# Nanobody variants against an Immunity 53 family protein

The target was an Immunity 53 family protein from Fibrella.

Target sequence: MNELQSTLQWISDWFKVNCDGDWEHENQIMIQTISNPGWLLTVDLSDTTLENIEREETFDNSETDWYFYTISEKKFTGSGDLSKLPSLLYAFQENALLSQE

Starting nanobody, numbered sequentially along the chain: EVQLVESGGGLVQPGGSLRLSCAASGRDFSSYSMGWFRQAPGKGRELVASIFASTGGIYYPDSVEGRFTISRDNAKRMVYLQMNSLRAEDTAVYYCAAVSLSSTSLNSRYWGQGTQVTVSS

Folding the sequences together gives this model.
């Protein structure tokens, strides 16, 4: 299984572990395009082990080589250029695995 | 699978410096994201530095920003934590941690055994 496939499986399993019959109705993972152009990834973290993380990272090399994400207020919010969707997914997983709990 | 061994801890006066090292063994070191955590007596583990494999991004919490520096040497399979301007509240056991993006396990975080840092006047 390649790295992206593994990350997608990890994210799926993480979401599943948080499902209790109610949580998944109010909490979502969303991927959408934005007008830069680019990608936006959001992950709701309320009532998960990750909800108290506070963090951010910014990288801005050029109009076609950038990303930014924050984790605050019980939400991961990340954006990046059109090549950065895998990077945003990896950043979420890495933060979840390396964050203080 | 990776094995981690920390070294470089010790006793130091406030304002002093220490450099911690983490030797890693196992395959694919360059694909692991690395972090340093610390644990004071009676407290949980606190992340104090990380360097991501995916982006190379480096993170420090406000409590150590400007004082601690994480770095890695993939050829030597080493991660370092340079700690400057040490304070009494930095006293803790420091742990090296590794995570892999190629694992689907929710517990794919590996720990070393830790090294004690004591900052005392």
């Amino acid at each position: 299984m390649n790295e992206l496939q593994s990350t997608l499986q990890w994210i799926s399993d993480w979401f599943k572990v948080n499902c209790d019959g109610d949580w998944e109705h109010e909490n979502q993972i969303m991927i959408q395009t934005i007008s830069n152009p680019g990608w936006l990834l959001t992950v709701d973290l309320s009532d998960t082990t990750l909800e108290n993380i506070e963090r951010e990272e910014t990288f801005d090399n050029s109009e076609t080589d950038w990303y930014f994400y924050t984790i605050s207020e019980k939400k991961f919010t990340g954006s990046g250029d059109l090549s950065k969707l895998p990077s945003l997914l990896y950043a979420f997983q890495e933060n979840a695995l390396l964050s203080q709990e | 699978e990776v094995q981690l061994v920390e070294s470089g801890g010790g006793l130091v006066q406030p304002g002093g410096s220490l450099r911690l090292s983490c030797a890693a063994s196992g395959r694919d070191f360059s694909s692991y994201s690395m972090g340093w955590f610390r644990q004071a007596p009676g407290k949980g583990r606190e992340l104090v530095a990380s360097i991501f494999a995916s982006t190379g991004g480096i993170y420090y919490p406000d409590s150590v920003e400007g004082r601690f520096t994480i770095s890695r040497d993939n050829a030597k399979r080493m991660v370092y934590l340079q700690m400057n301007s040490l304070r009494a509240e930095d006293t803790a056991v420091y742990y090296c941690a590794a995570v892999s993006l190629s694992s689907t396990s929710l517990n794919s975080r590996y720990w070393g055994q830790g090294t004690q840092v004591t900052v005392s006047s």

All structures and binding effects described here were computed, and none were measured.

## 1. F52N

With F52N in CDR2, predicted affinity was much lower than for the starting nanobody, which remained the template (the best design so far). The phenylalanine had rested against target helix residues E94, N95 and L98. The variant could not be placed reliably, perhaps because a small polar amide covered that surface poorly.

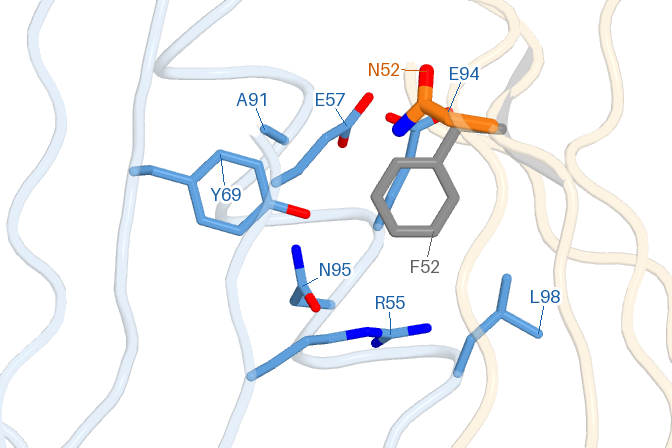
F52N laid onto the earlier pose near target E94, N95 and L98, with the old side chain gray, the new one orange and target residues blue. Throughout, dashed lines are the polar contacts of just the one model drawn; the text follows the consensus of the predictions, so the two can differ.

## 2. Y59K

The CDR2 swap Y59K was predicted to diminish binding and was dropped. Y59 had lain against R55 on a target strand. The lysine variant had no dependable pose, but it had plausibly lost a flat packing surface while bringing like charges together.

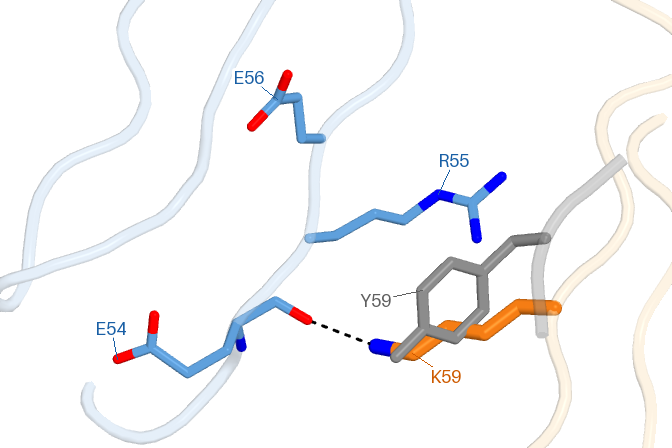
Y59K beside target E54, R55 and E56.

## 3. S102L and L106F

Together, S102L and L106F in CDR3 lowered predicted affinity, so the template stood. The backbone of S102 had hydrogen-bonded to target S6, while L106 had nestled against target W10, D13, W14 and V17. The new pose was uncertain, and neither swap could be blamed individually.

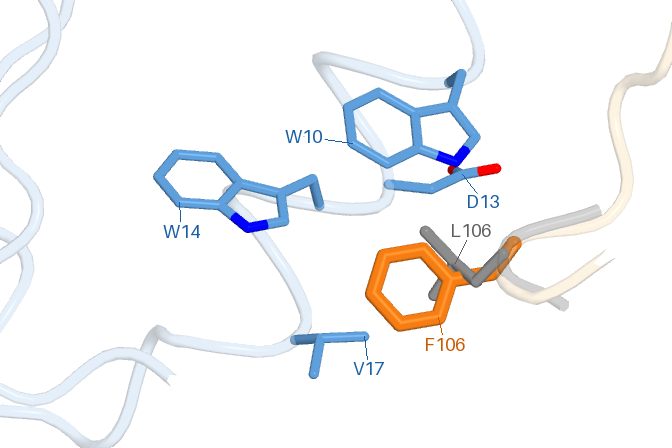
L106F with target W10, D13, W14 and V17.

## 4. Y59D

Predicted affinity was lower with Y59D, which was discarded. Aspartate might in principle have paired with target R55, but no trustworthy pose emerged. Since both charges had fared poorly, the tyrosine ring probably mattered more than charge matching.

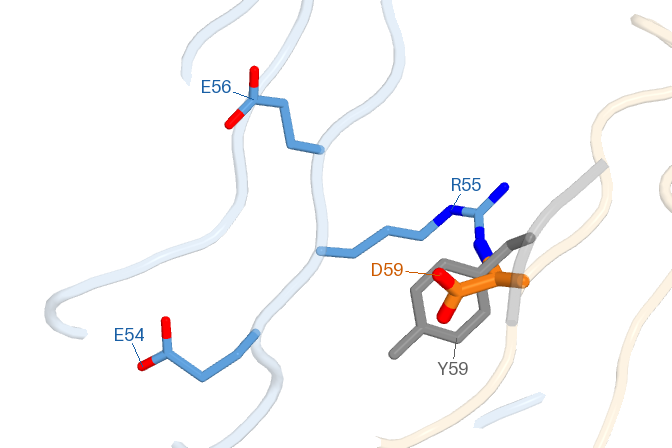
Y59D near target E54, R55 and E56.

## 5. F52D

F52D was predicted to diminish binding sharply and was not kept. Its placement was unresolved. Like asparagine, aspartate presumably could not replace the nonpolar packing against target E94, N95 and L98, and it also risked repelling E94.

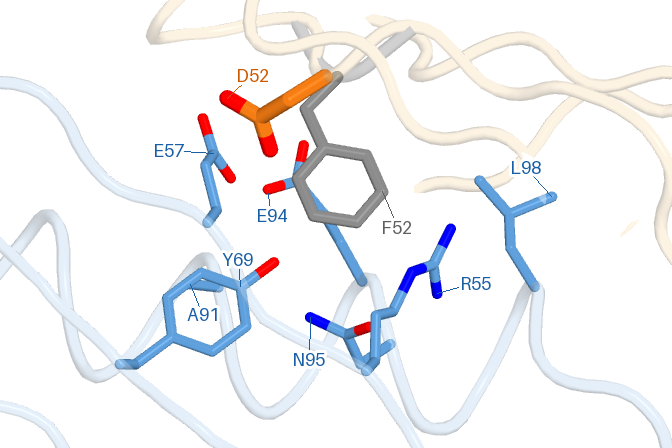
F52D laid onto the earlier pose, with target A91, E94, N95 and L98.

## 6. R109S

For R109S in CDR3, predicted affinity was lower and the template was unchanged. The arginine had held the target's C-terminal end through a hydrogen bond to the L97 backbone and a salt bridge with E101. Serine was probably too short to reach either, though the variant's pose was uncertain.

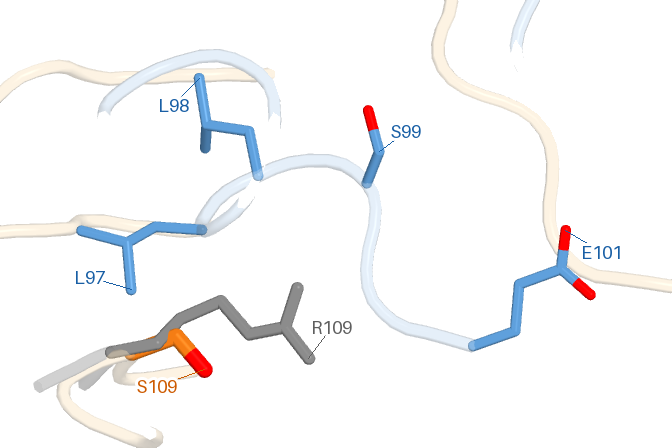
R109S near target L97, L98, S99 and E101.

## 7. T104A

The CDR3 swap T104A left predicted affinity about the same and was not adopted. Threonine had touched target M1, S6 and Q9, and alanine kept S6 and Q9. The contact with M1 therefore seemed dispensable.

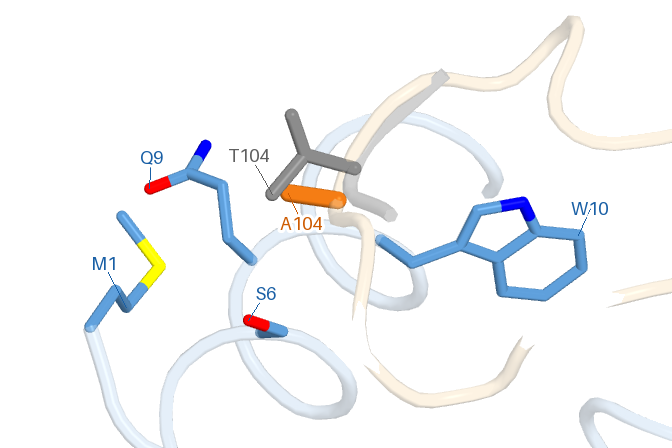
T104A with target M1, S6, Q9 and W10.

## 8. R109L

R109L was predicted to diminish binding, so arginine stayed. No reliable pose was found. Leucine could supply neither the hydrogen bond to target L97 nor the salt bridge to E101, which, alongside the serine result, suggested a need for a long, positively charged side chain.

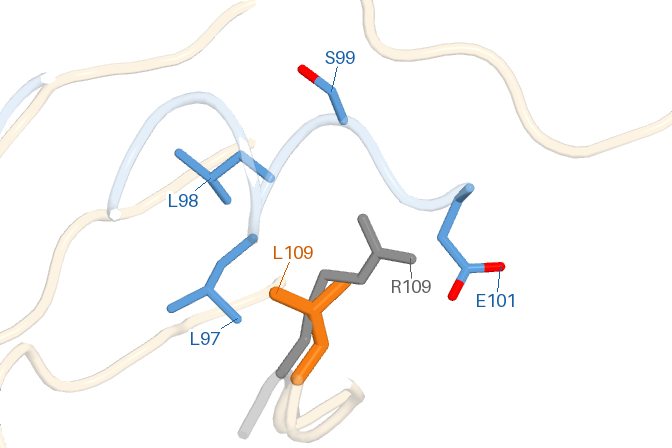
R109L beside target L97, L98, S99 and E101.

## 9. S54W and T104V

Combining S54W in CDR2 with T104V in CDR3 gave lower predicted affinity, and both were dropped. S54 had touched target Y90 and hydrogen-bonded to E94 through both backbone and hydroxyl, while T104 had met target M1, S6 and Q9. Tryptophan may have crowded the E94 site, but the pose was uncertain and the swaps were not separated.

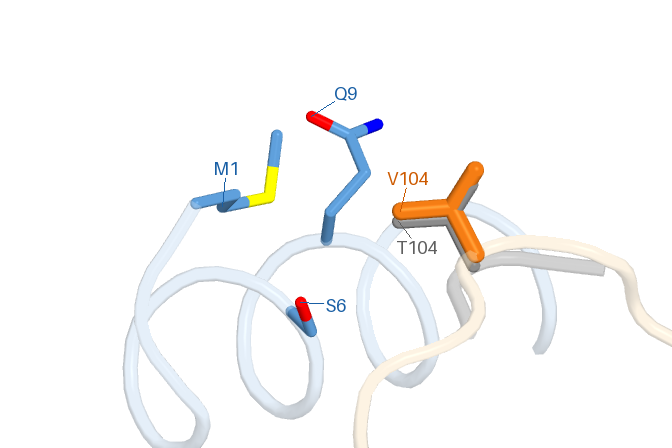
T104V near target M1, S6 and Q9.

## 10. L101I and R109K

The CDR3 pair L101I and R109K was predicted to boost binding and became the template. Isoleucine kept leucine's packing against target E3, Y90, Q93 and E94. Lysine did without the E101 salt bridge, packing on target L98 and hydrogen-bonding to the backbones of L98 and Q100. Its amine probably suited the exposed carbonyls near the helix end, although either swap could have supplied the gain.

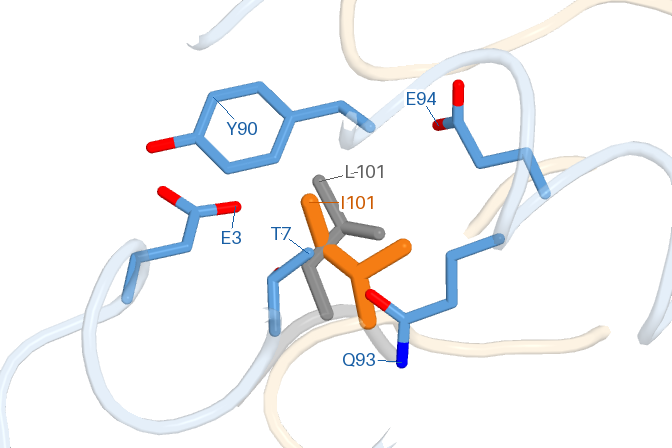
L101I among target E3, T7, Y90, Q93 and E94.

## 11. A53Y

Predicted affinity was higher with A53Y in CDR2, which was carried forward. The backbone hydrogen bond to target E94 persisted, and tyrosine reached target E3, adding packing and a hydrogen bond that likely explained the improvement. Elsewhere, binder I101 gained a backbone hydrogen bond to target Q93, and binder T104 lost its packing on target S6.

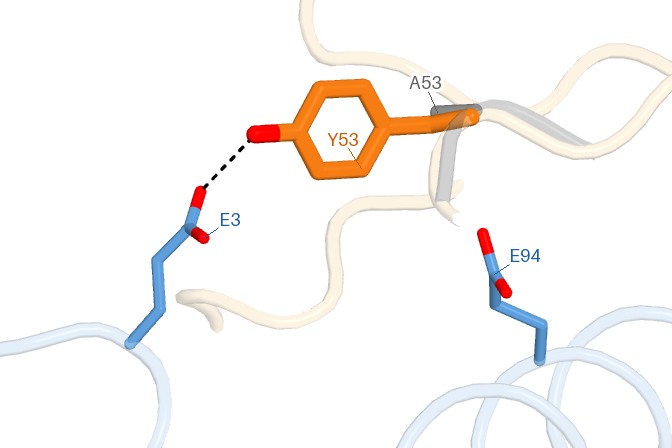
A53Y with target E3 and E94.

## 12. G35M and Y53N

G35M in CDR1 with Y53N in CDR2 made predicted affinity much lower, and the template held. G35 had only grazed target L98, while Y53 had engaged target E3 and E94. Methionine may have crowded L98, and asparagine may have fallen short of E3, but without a settled pose both explanations remained tentative.

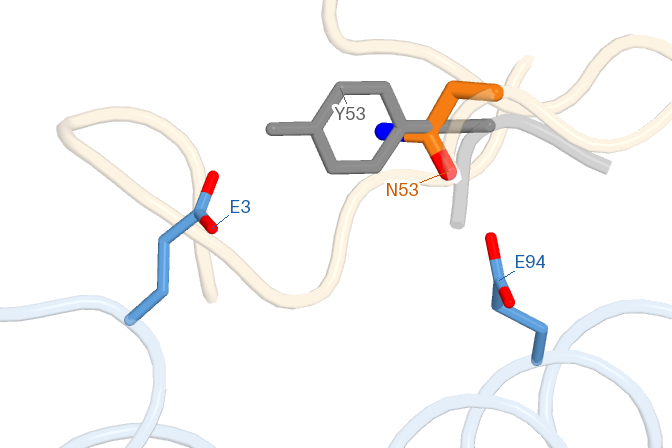
Y53N laid onto the earlier pose beside target E3 and E94.

## 13. S33T and S102R

S33T in CDR1 and S102R in CDR3 were jointly predicted to boost binding, and both entered the template. Threonine retained serine's packing and hydrogen bond with target E94 and also touched target L98. Arginine traded a backbone hydrogen bond to target S6 for packing and a salt bridge with E3. Either addition could have helped, and the gain came despite binder K109 losing a hydrogen bond to the target L97 backbone.

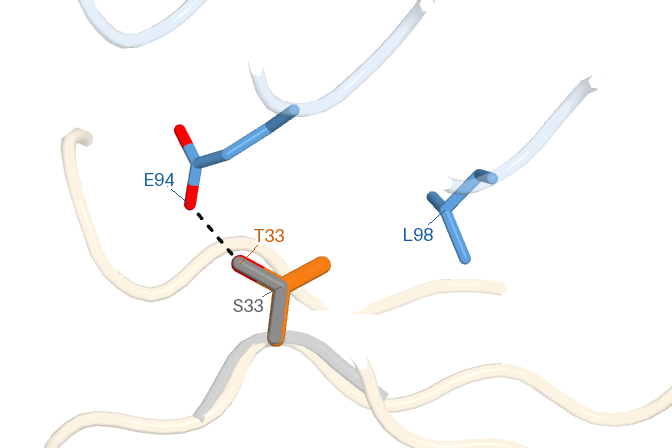
S33T against target E94 and L98.

## 14. S50I and L106W

With S50I in CDR2 and L106W in CDR3, predicted affinity was far lower, and neither was retained. Serine had hardly reached target L98, whereas isoleucine packed on both L98 and R55. Tryptophan kept target W10, D13 and W14 but lost V17 and a backbone hydrogen bond to Q100.

Binder Y59 gained a hydrogen bond to the target E54 backbone, but binder F52 left target L98, and binder I101 lost contact with target E3 and S6. The added bulk, at one site or both, may have disturbed the fit.

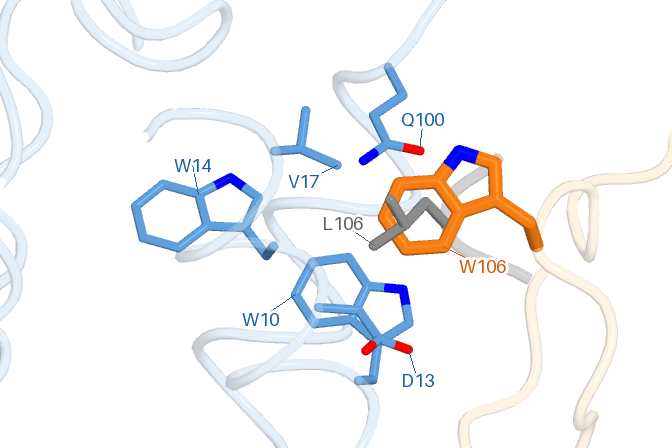
L106W with target W10, D13, W14, V17 and Q100.

## 15. T104A

On the updated template, T104A made no appreciable difference to predicted affinity, and threonine stayed. T104 had no consistent target contact in this comparison, and alanine merely brushed target S6, W10 and D13. The position again appeared peripheral.

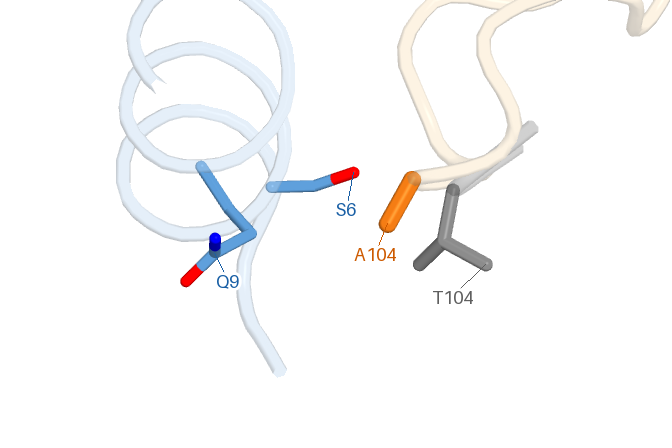
T104A near target S6 and Q9.

## 16. F52L

F52L was predicted to boost binding and joined the template. Leucine kept target E94, gave up N95 and L98, and picked up A91, while binder Y59 gained a hydrogen bond to the target E54 backbone. Given the asparagine and aspartate results, the site seemed to need a nonpolar side chain, with leucine perhaps fitting more comfortably than the ring.

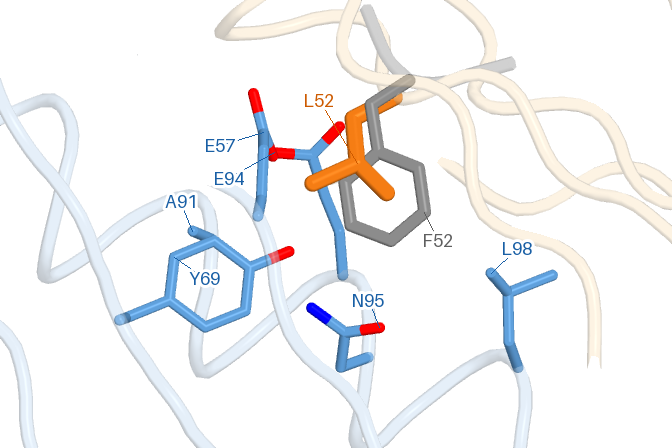
F52L near target A91, E94, N95 and L98.

## 17. Y53R and Y59E

Predicted affinity was much lower for the CDR2 pair Y53R and Y59E, which was set aside. Arginine kept the backbone hydrogen bond to target E94 but replaced tyrosine's packing and hydrogen bond at E3 with a salt bridge. Glutamate still touched target R55 but lost the hydrogen bond to the E54 backbone. Binder S50 gained a hydrogen bond to target R55. The new polar contacts apparently could not compensate for removing both rings.

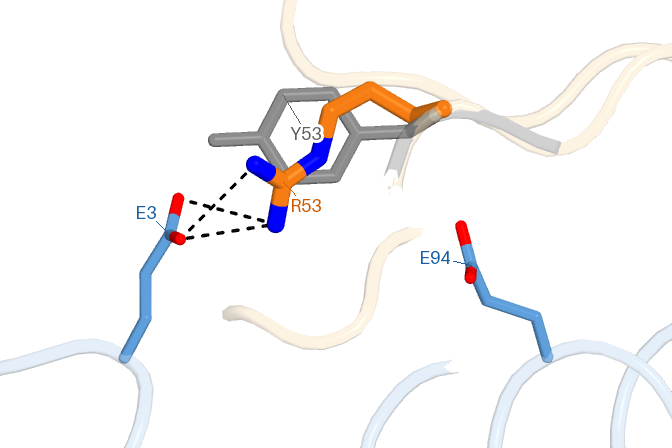
Y53R with target E3 and E94.

## 18. Y59R

Y59R was predicted to diminish binding, leaving the template intact. Tyrosine had packed on target R55 and hydrogen-bonded to the E54 backbone, whereas arginine made both kinds of contact with E56. Binder K109 regained its hydrogen bond to the target L97 backbone, but framework residue F37 lost target L98. As with the other charged replacements, losing the ring against R55 was a likely cost.

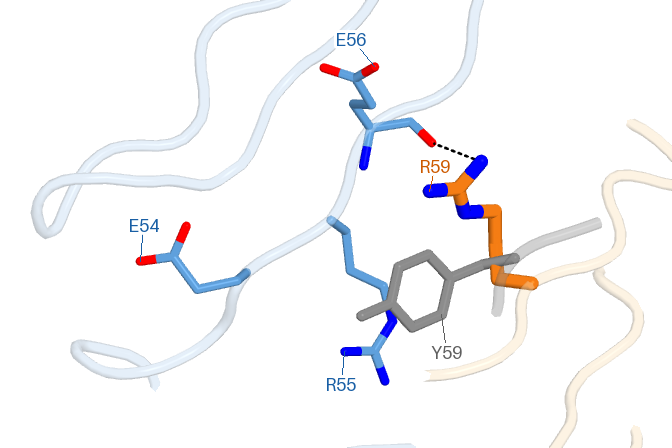
Y59R beside target E54, R55 and E56.

## The resulting design

The best design was the template from variant 16, carrying S33T, F52L, A53Y, L101I, S102R and R109K. Its interface was modelled with confidence, and its predicted affinity was much higher than at the start.

Final sequence: EVQLVESGGGLVQPGGSLRLSCAASGRDFSSYTMGWFRQAPGKGRELVASILYSTGGIYYPDSVEGRFTISRDNAKRMVYLQMNSLRAEDTAVYYCAAVSIRSTSLNSKYWGQGTQVTVSS

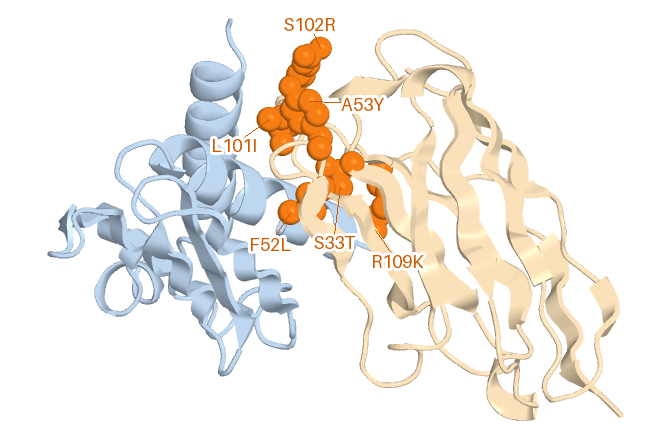
The final complex, with the target pale blue, the binder pale orange and side chains that differ from the start as orange spheres.

## What the target favored

The predictions favored a binder centered on the target helix spanning Y90 to L98. Target E94 took hydrogen bonds from the small hydroxyls of binder T33 and S54 and from the backbone at 53 and 54. Nonpolar binder residues F37, L52, V99 and I101 covered the helix.

Around this core, target E3 suited a tyrosine at binder 53 and accepted an arginine at 102. The target's W10, W14 and V17 patch accommodated leucine at 106, and its C-terminal backbone favored a long, positive side chain at 109. On the target strands, R55 preferred tyrosine at 59, while E57 hydrogen-bonded to binder T55. Position 104 tolerated alanine. The threonine at 33, isoleucine at 101, arginine at 102 and lysine at 109 were each tested only within pairs.

The predictions argued against small polar or acidic residues at 52, either charge at 59, and serine or leucine at 109. Added bulk at 35, 50, 54 or 106 also looked unfavorable, though only in combination with other swaps.